A binder for this site has to solve two problems at once. The target surface offers a greasy helical patch that favors nonpolar side chains, but acidic and polar groups surround it, and these reward charge and hydrogen bonding. Each substitution below tests how one position of a nanobody copes with that mixture.

The target is a eukaryotic DUF538 domain-containing protein. No binding was measured: every structure and every outcome here comes from computer prediction.

Target sequence: MALIADELRAKAEVYYGDDICQQCTQLLLKEAGLPNGLLPLKDLIECGYVQETGYVWLKQKKRVDHVFQSLGRLVSYGTEITGYAEKGRIKKVKGIKTRELMVWVPVEEIALDEPATGKLICKSIAGITRTFPASAFHIPEKENQKKNFAAPKPVVLMEGAPQVVKNN

Starting nanobody: EVQLQESGGGLVQAGGSLRLSCAASGRTSRIYATGWFRQAPGKEREFVAEITGFFLTTYYADSVKGRFTISRDNAKNTVYLQMNSLKPEDTAVYYCAAKGLGDEDYSYWGQGTQVTVSS

Co-folded model of the target and the binder:
């Protein structure tokens, strides 16, 4: 539980419902440069983001256990996931565990390798560090279309996006 | 509902500077991106700058890169456009616009503020 939840909520952007929360999560991953399949969450009920600190929370109805097929890795995503998001990484992660040998090991940080090598580094609380190809966490756009993924992208060309202004 | 109010426009000599402000009110938590557009007489409205997303990524039209800087003060729900090294061709009505999460198009618009750059 967040001891300062009311103060955090006053400064947070909070969203409710699976569609908007999935959309928010995908935008966060894309903006951070992290793979779009990194957080395969389901039935999201709430999410929030504190811009000043990068603090994020995601609430889903049930724990999701997911196997990343190309890695043979089992990862558990709890009903409440929190962390601090920044470009290229999510720090102080809570609510995500990976299977190591016969035990679940909490994931502490997920980051892109530096310099950019196309690899993702996962650090666990137990001091275990694993490096994976970032592509192992990618989901093809066909699957993203079914989730009503709308990635707003500004038109940065001279041909500005809105051509029609509503007259008053 | 989100309302946008621009301020800071005016007359300035070429080479001078102005800072435009866009104050947002209402349901400002719905704002995902804020941008500036401008329209000179007899011309189509054009994109100037945008600040967007969770990490406040900025984008600029080529004609203003290096001269204009967009920034956001979340505590005041205000977005700024710092305009330096102004040229007569920067003369236009400048509009603040905003869009929400998941929107492809800007749906909230201010009334505009006039910027006039004399030679």
């Amino acid at each position: 539980m967040a001891l300062i939840a009311d103060e955090l909520r006053a400064k947070a952007e909070v969203y409710y419902g699976d569609d908007i929360c999935q959309q928010c999560t995908q935008l966060l991953l894309k903006e951070a440069g992290l793979p779009n399949g990194l957080l395969p969450l389901k039935d999201l009920i709430e999410c929030g983001y504190v811009q000043e600190t990068g603090y994020v929370w995601l609430k889903q109805k049930k724990r999701v256990d997911h196997v990343f097929q190309s890695l043979g890795r089992l990862v558990s995503y709890g009903t409440e996931i929190t962390g601090y998001a920044e470009k290229g990484r999510i720090k102080k992660v809570k609510g995500i565990k990976t299977r190591e040998l016969m035990v679940w090991v909490p994931v502490e940080e997920i980051a892109l390798d530096e310099p950019a090598t196309g690899k993702l580094i996962c650090k666990s609380i137990a001091g275990i560090t694993r490096t994976f190809p970032a592509s192992a966490f990618h989901i093809p756009e066909k699957e993203n279309q079914k989730k009503n993924f709308a990635a707003p992208k500004p038109v940065v060309l001279m041909e500005g996006a809105p051509q029609v202004v509503k007259n008053n | 509902e989100v309302q946008l109010q621009e301020s800071g426009g005016g007359l300035v000599q070429a080479g001078g500077s102005l800072r435009l402000s866009c104050a947002a009110s209402g349901r400002t938590s719905r704002i995902y991106a804020t941008g500036w557009f401008r329209q000179a007489p007899g011309k189509e409205r054009e994109f100037v700058a945008e600040i967007t997303g969770f990490f406040l990524t900025t984008y600029y039209a080529d004609s203003v890169k290096g001269r204009f800087t967009i920034s956001r003060d979340n505590a005041k729900n205000t977005v700024y456009l710092q305009m330096n090294s102004l040229k007569p061709e920067d003369t236009a009505v400048y509009y603040c616009a905003a869009k929400g999460l998941g929107d492809e198009d800007y749906s909230y618009w201010g009334q505009g503020t006039q910027v006039t750059v004399s030679s």

Numbering simply counts along each chain shown, not by an antibody scheme. On the target, Cys24, Leu27 and Leu28 form the greasy patch, with Glu31 beside them on a helix and Glu13, Tyr15 and Tyr49 on strands. In the starting model, binder residues Tyr32 (CDR1), Phe54 and Phe55 (CDR2) and Leu101 (CDR3) cover much of this surface. Each variant is compared with the baseline, the best design so far.

## Variant 1: G53K

Gly53 of the binder sits in CDR2 and has no side chain to offer. What might a long, positively charged Lys do there?

Result: G53K ranks better than the starting design and becomes the new baseline. Gly53 only grazes target Glu31, whereas Lys53 forms a salt bridge with Glu13 and a hydrogen bond to Tyr15. Opposite charges attract, which probably helps, though the whole pose also changes.

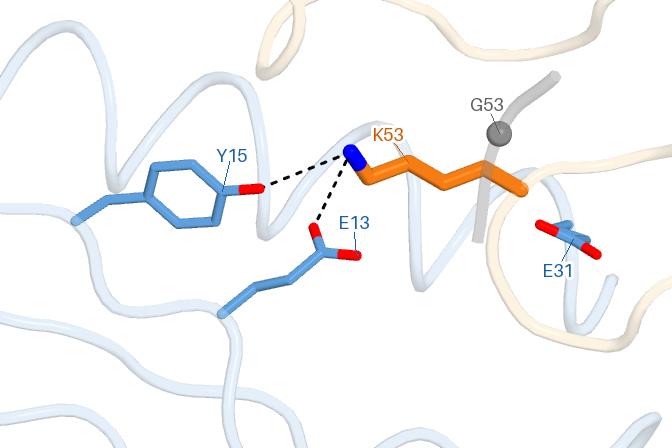
Close-up of G53K, with the old side chain in gray, the new one in orange and target residues Glu13, Tyr15 and Glu31 in blue. The close-ups each come from a single predicted structure, whose polar contacts are dashed; the text follows the consensus of the predictions, so the two can differ.

## Variant 2: R30K with L56D

Arg30 in CDR1 keeps its charge but changes shape, while Leu56 in CDR2 swaps a greasy side chain for a small acid. Does the pair suit the site?

Result: R30K with L56D underperforms the baseline in silico, so neither is kept. Arg30 touches target Ile20 only lightly, and Lys30 has no lasting contact. Leu56 packs against Gln51; Asp56 hydrogen-bonds to it instead. That bond may not repay the lost nonpolar surface, but the two substitutions can't be separated, and Lys53 also loses its hydrogen bond to Tyr15.

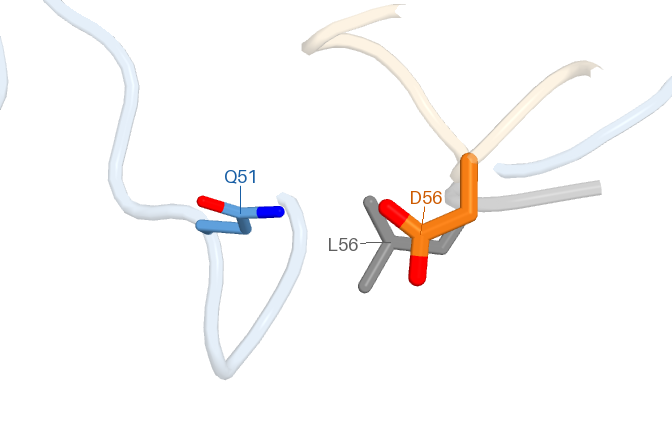
Close-up of L56D beside target residue Gln51.

## Variant 3: L101I with D105E

Both residues lie in CDR3. Leu101 becomes Ile, equally greasy but branched differently, and Asp105 becomes Glu, the same charge on a longer arm. Can such conservative changes matter?

Result: With L101I and D105E together, the modelled interaction gets much stronger, and the pair joins the baseline. Leu101 packs on target Leu27, while Ile101 reaches Tyr15, Ile20, Gln23 and Cys24. Residue 105 goes from a glancing touch on Pro152 to no steady contact. The broader packing at 101 is the likelier reason, though the pair was never split. Tyr32 also gains a hydrogen bond to Glu31.

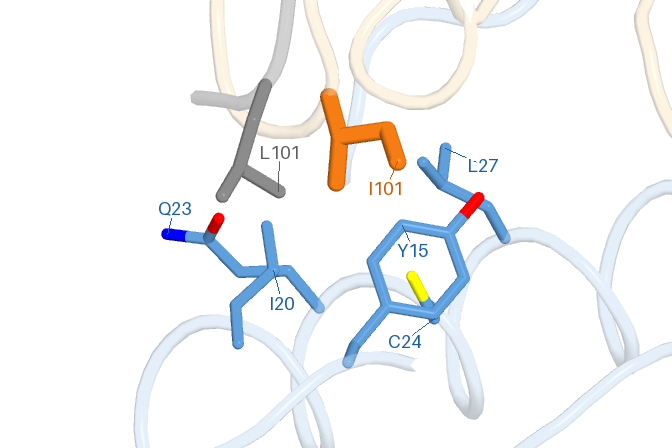
Close-up of L101I, the old binder laid onto the new pose, with target residues Tyr15, Ile20, Gln23, Cys24 and Leu27.

## Variant 4: T52S with F54M

In CDR2, Thr52 loses a methyl group and Phe54 trades its ring for the flexible chain of Met. Is a ring needed at 54?

Result: T52S with F54M is computed to be unfavorable, and the baseline stands. Ser52 keeps Thr52's hydrogen bond to target Glu31. Phe54 packs on Cys24, Leu27, Leu28, Glu31 and Tyr49; Met54 no longer packs on Cys24 or Leu27, and its backbone keeps only the hydrogen bond to Tyr49, losing those to Glu31 and Gln51. The lost greasy contact plausibly contributes, but Tyr32's bond to Glu31 disappears too.

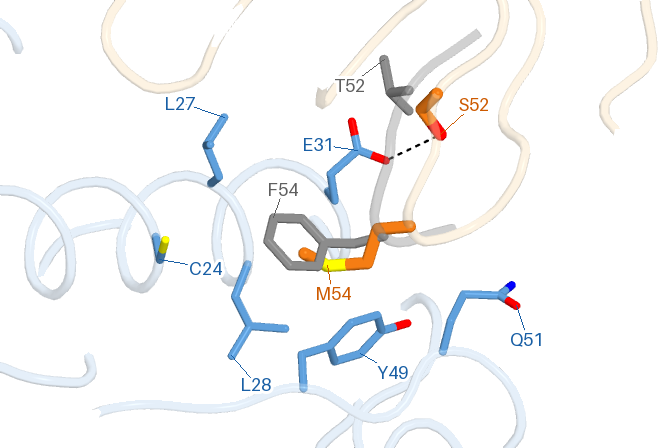
Close-up of F54M and T52S, with target residues Cys24, Leu27, Leu28, Glu31, Tyr49 and Gln51.

## Variant 5: F55T with Y106M

Phe55, in CDR2, becomes the small, polar Thr, while Tyr106, in CDR3, becomes Met. What is a large ring worth at 55?

Result: The modelled interface deteriorates sharply with F55T and Y106M, which are dropped. Phe55 packs across target Leu28, Glu31, Ala32, Ala85, Glu86 and Lys87. Thr55 holds on to Glu31 alone, adding a side-chain hydrogen bond there. Residue 106 has no steady contact before or after, so the lost bulk at 55 is the likelier cause.

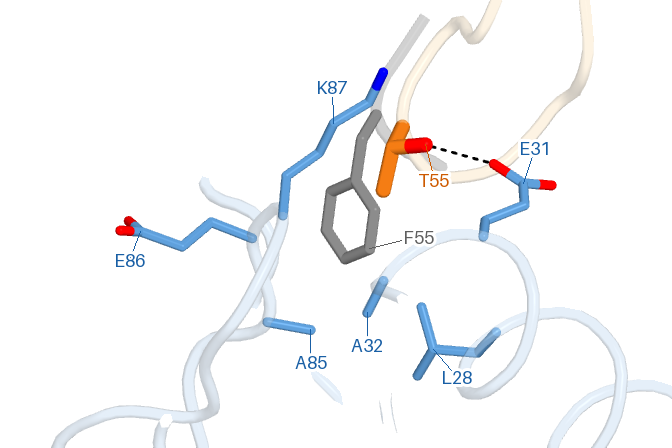
Close-up of F55T, with target residues Leu28, Glu31, Ala32, Ala85, Glu86 and Lys87.

## Variant 6: K53N with F55M

Here Lys53 gives up its charge for the short, neutral Asn, and Phe55 becomes Met, which is still large and nonpolar. Which matters more, the charge or the ring?

Result: K53N with F55M ranks worse, leaving the baseline unchanged. Met55 keeps every contact listed for Phe55. Asn53 loses the salt bridge to target Glu13 and the hydrogen bond to Tyr15, gaining only a backbone hydrogen bond to Gln51. The contacts point to the missing charge, but the pairing leaves the question open.

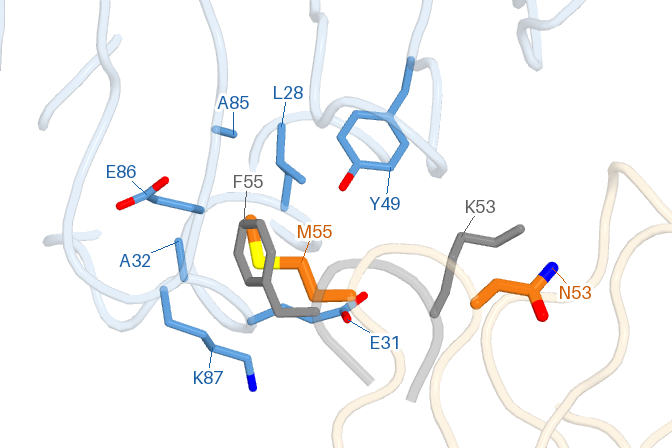
Close-up of F55M and K53N, with target residues Leu28, Glu31, Ala32, Tyr49, Ala85, Glu86 and Lys87.

## Variant 7: K53R with F54I

Arg53 preserves the positive charge, while Ile54 is greasy but smaller than Phe and has no ring. Does keeping the charge leave room to change 54?

Result: K53R with F54I ranks far worse than the baseline and is not carried forward. Arg53 retains the salt bridge to target Glu13 and the bond to Tyr15, so losing those cannot be the reason. Ile54 keeps most of Phe54's contacts but not the packing on Cys24. Its smaller size may cost something, yet so large a drop is not fully explained; Tyr32 also loses its hydrogen bond to Glu31.

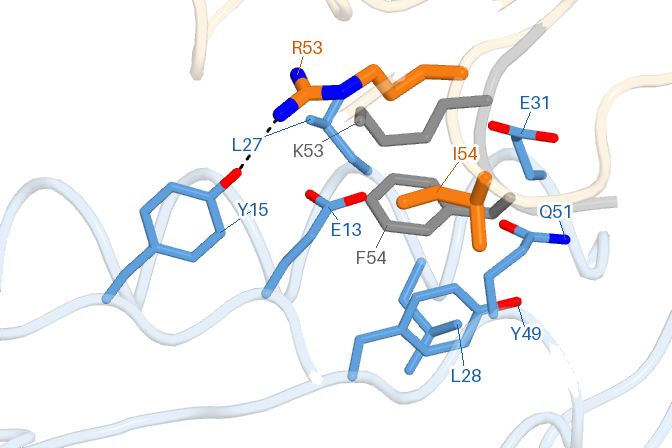
Close-up of F54I and K53R, with target residues Glu13, Tyr15, Leu27, Leu28, Glu31, Tyr49 and Gln51.

## Variant 8: K53Q with F54L

Gln53 is polar but uncharged, and Leu54 is another ringless, greasy replacement. Can this pair do the same work?

Result: It is computed to be strongly unfavorable, and K53Q and F54L are both set aside. Gln53 has neither the salt bridge to target Glu13 nor the bond to Tyr15. Leu54 still packs on Leu27, Leu28, Glu31 and Tyr49 but not on Cys24. Lost charge and lost bulk may both contribute, in shares that can't be assigned.

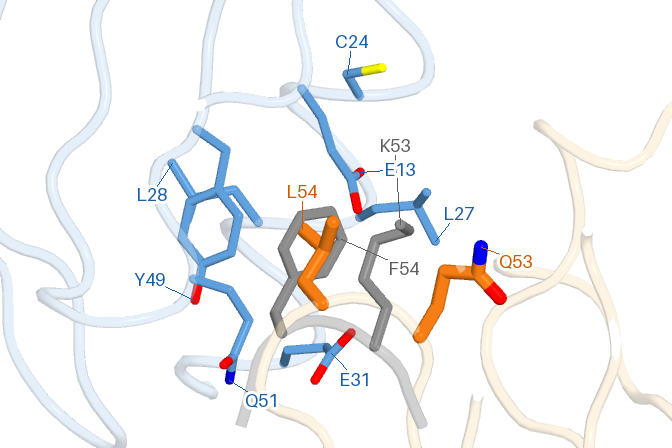
Close-up of F54L and K53Q, with target residues Glu13, Cys24, Leu27, Leu28, Glu31, Tyr49 and Gln51.

## Variant 9: R30V with I101L

Arg30 in CDR1 becomes the small, nonpolar Val, and residue 101 in CDR3 returns to Leu. Is Ile still preferred at 101?

Result: R30V with I101L underperforms in silico, and the baseline keeps Arg30 and Ile101. Arg30 packs on target Ile20, Val30 on Gln23. Ile101 packs on Tyr15, Ile20, Gln23 and Cys24, whereas Leu101 lands on Gln26, Leu27, Lys30 and Asn148. The more polar surroundings may suit Leu poorly, but the pose is a different one and both residues changed.

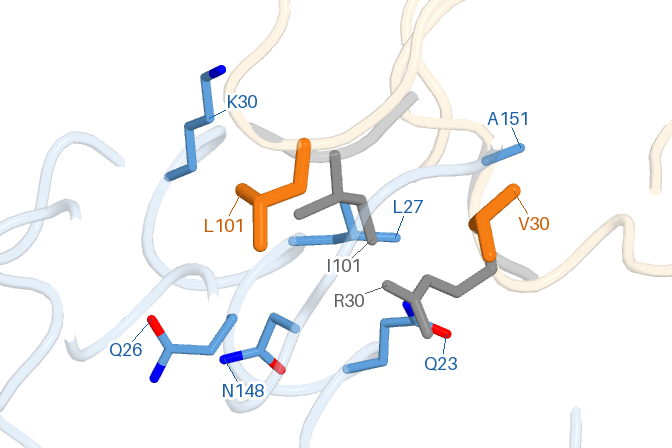
Close-up of I101L and R30V, the old binder laid onto the new pose, with target residues Gln23, Gln26, Leu27, Lys30, Asn148 and Ala151.

## Variant 10: T52A

Thr52 in CDR2 loses its hydroxyl and a methyl group, and nothing else changes. How much does so small a side chain contribute?

Result: T52A alone makes the modelled interaction weaker, so Thr52 stays. Thr52 hydrogen-bonds to target Glu31, which Ala52 only grazes. Ala is too small and nonpolar to replace that contact, a likely reason for the loss. Ser29 also stops packing on Glu13.

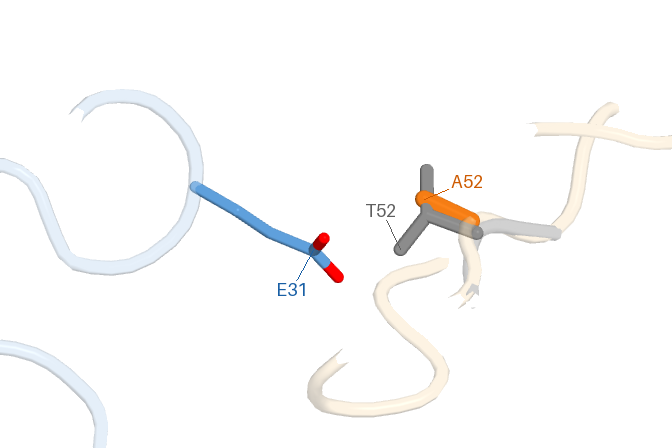
Close-up of T52A, the old binder laid onto the new pose, with target residue Glu31.

## Variant 11: Y106H with S107D

Two neighbors in CDR3 change: Tyr106 to the smaller His, and Ser107 to a negatively charged Asp. Do they affect the interface?

Result: Y106H with S107D ranks worse, and the baseline is retained. Neither position has a steady target contact before or after, so direct contacts don't explain the result. Elsewhere, Tyr32 loses its hydrogen bond to target Glu31 and Ile101 its packing on Tyr15, but why is unclear.

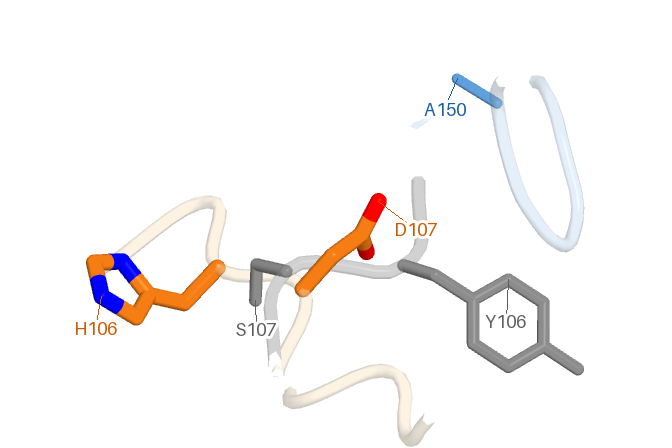
Close-up of S107D and Y106H, the old binder laid onto the new pose, with target residue Ala150.

## Variant 12: S29K

Ser29, in CDR1, becomes a long, positively charged Lys. Does a second added charge help this acidic neighborhood?

Result: S29K leaves the predicted ranking about the same, and the baseline keeps Ser29. The backbone hydrogen bond to target Tyr15 survives, but Ser29's packing on Glu13 and Tyr15 does not. Lys29 makes no salt bridge, which fits the lack of any gain.

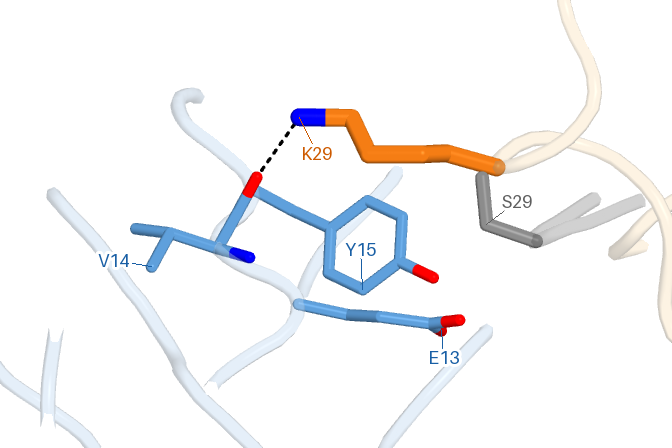
Close-up of S29K, with target residues Glu13, Val14 and Tyr15.

## Variant 13: T52L with G102L

Thr52 in CDR2 and Gly102 in CDR3 both become Leu, adding nonpolar bulk in two places. Is there surface for it to cover?

Result: The modelled interface improves with T52L and G102L, which together form the new baseline. Leu52 gives up Thr52's hydrogen bond to target Glu31 but packs against that residue. Gly102 merely brushes the target; Leu102 packs on Ile20 and Gln23. Added nonpolar contact is a reasonable explanation, with the credit shared.

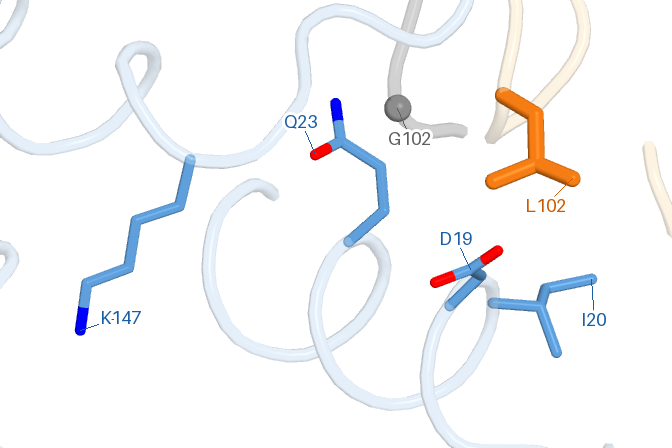
Close-up of G102L, with target residues Asp19, Ile20, Gln23 and Lys147.

## Variant 14: Y32S

Tyr32 in CDR1 becomes Ser, which keeps a hydroxyl but loses the ring. Is the hydroxyl enough?

Result: Y32S alone ranks worse, so Tyr32 remains. Tyr32 packs on target Leu27 and hydrogen-bonds to Glu31; Ser32 still touches Leu27 but loses that bond. Its much shorter side chain probably cannot serve both residues.

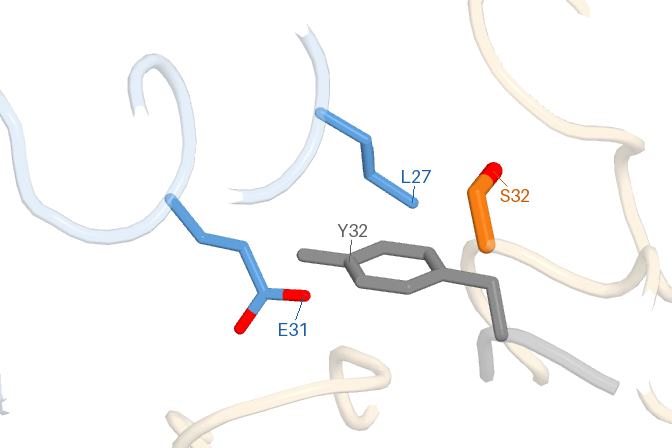
Close-up of Y32S, with target residues Leu27 and Glu31.

## Variant 15: F55T with T57W

Two CDR2 positions trade character: Phe55 becomes small and polar, and Thr57 becomes the large, aromatic Trp. Can a ring at 57 stand in for one at 55?

Result: F55T with T57W ranks far worse, and the baseline is unchanged. Trp57 takes over packing on target Glu31, Ala32, Ala85, Glu86 and Lys87, much of Phe55's former surface. Thr55 keeps to Glu31 and Tyr49, and Thr57's side-chain hydrogen bonds to Glu31 and Lys87 are gone. Those polar losses may matter, but the pose differs and the effects can't be separated.

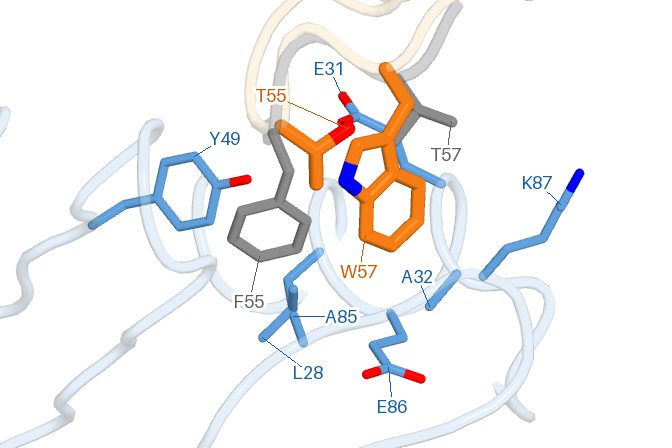
Close-up of F55T and T57W, the old binder laid onto the new pose, with target residues Leu28, Glu31, Ala32, Tyr49, Ala85, Glu86 and Lys87.

## The final design and what the site wants

The best design overall carries G53K, L101I, D105E, T52L and G102L, and is predicted to be far better than the start.

Final nanobody: EVQLQESGGGLVQAGGSLRLSCAASGRTSRIYATGWFRQAPGKEREFVAEILKFFLTTYYADSVKGRFTISRDNAKNTVYLQMNSLKPEDTAVYYCAAKGILDEEYSYWGQGTQVTVSS

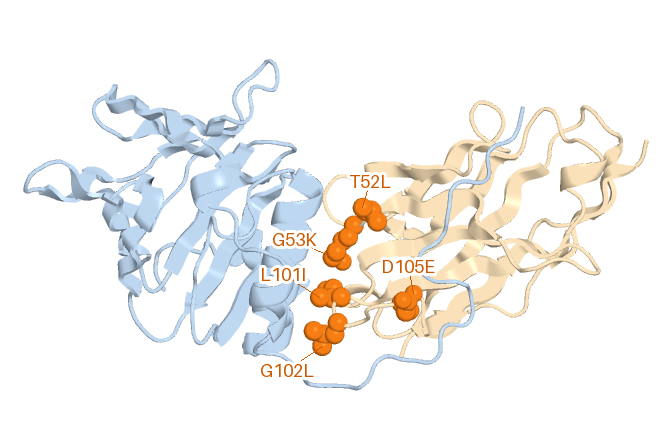
The whole final complex, target in pale blue and binder in pale orange, with the side chains that differ from the start as orange spheres.

The predictions favor a binder that covers the greasy patch with CDR2 and CDR3 and answers the acids around it. Positions 54 and 55 favor Phe. Met, Ile and Leu at 54, and Thr and Met at 55, all appear in variants that rank worse, though always alongside another substitution. Position 101 favors Ile over Leu in both directions tested, again with partners.

Position 53 favors Lys, whose gain over Gly was seen alone; it pairs with target Glu13. Arg keeps that salt bridge yet appears only in a losing pair, so charge alone may not suffice. Position 32 favors Tyr over Ser, which can pack on Leu27 but does not reach Glu31's hydrogen bond. Position 52 seems to need a side chain that engages Glu31, by hydrogen bond or by packing: Ala does neither and ranks worse alone. Leu at 102 looks useful, but was tested only with Leu52.

What the predictions advise against is shrinking the side chains over the greasy patch, or removing the charge at 53. Asp at 56 and changes at 106 and 107 also come with losses, for reasons less certain. Position 29 appears tolerant.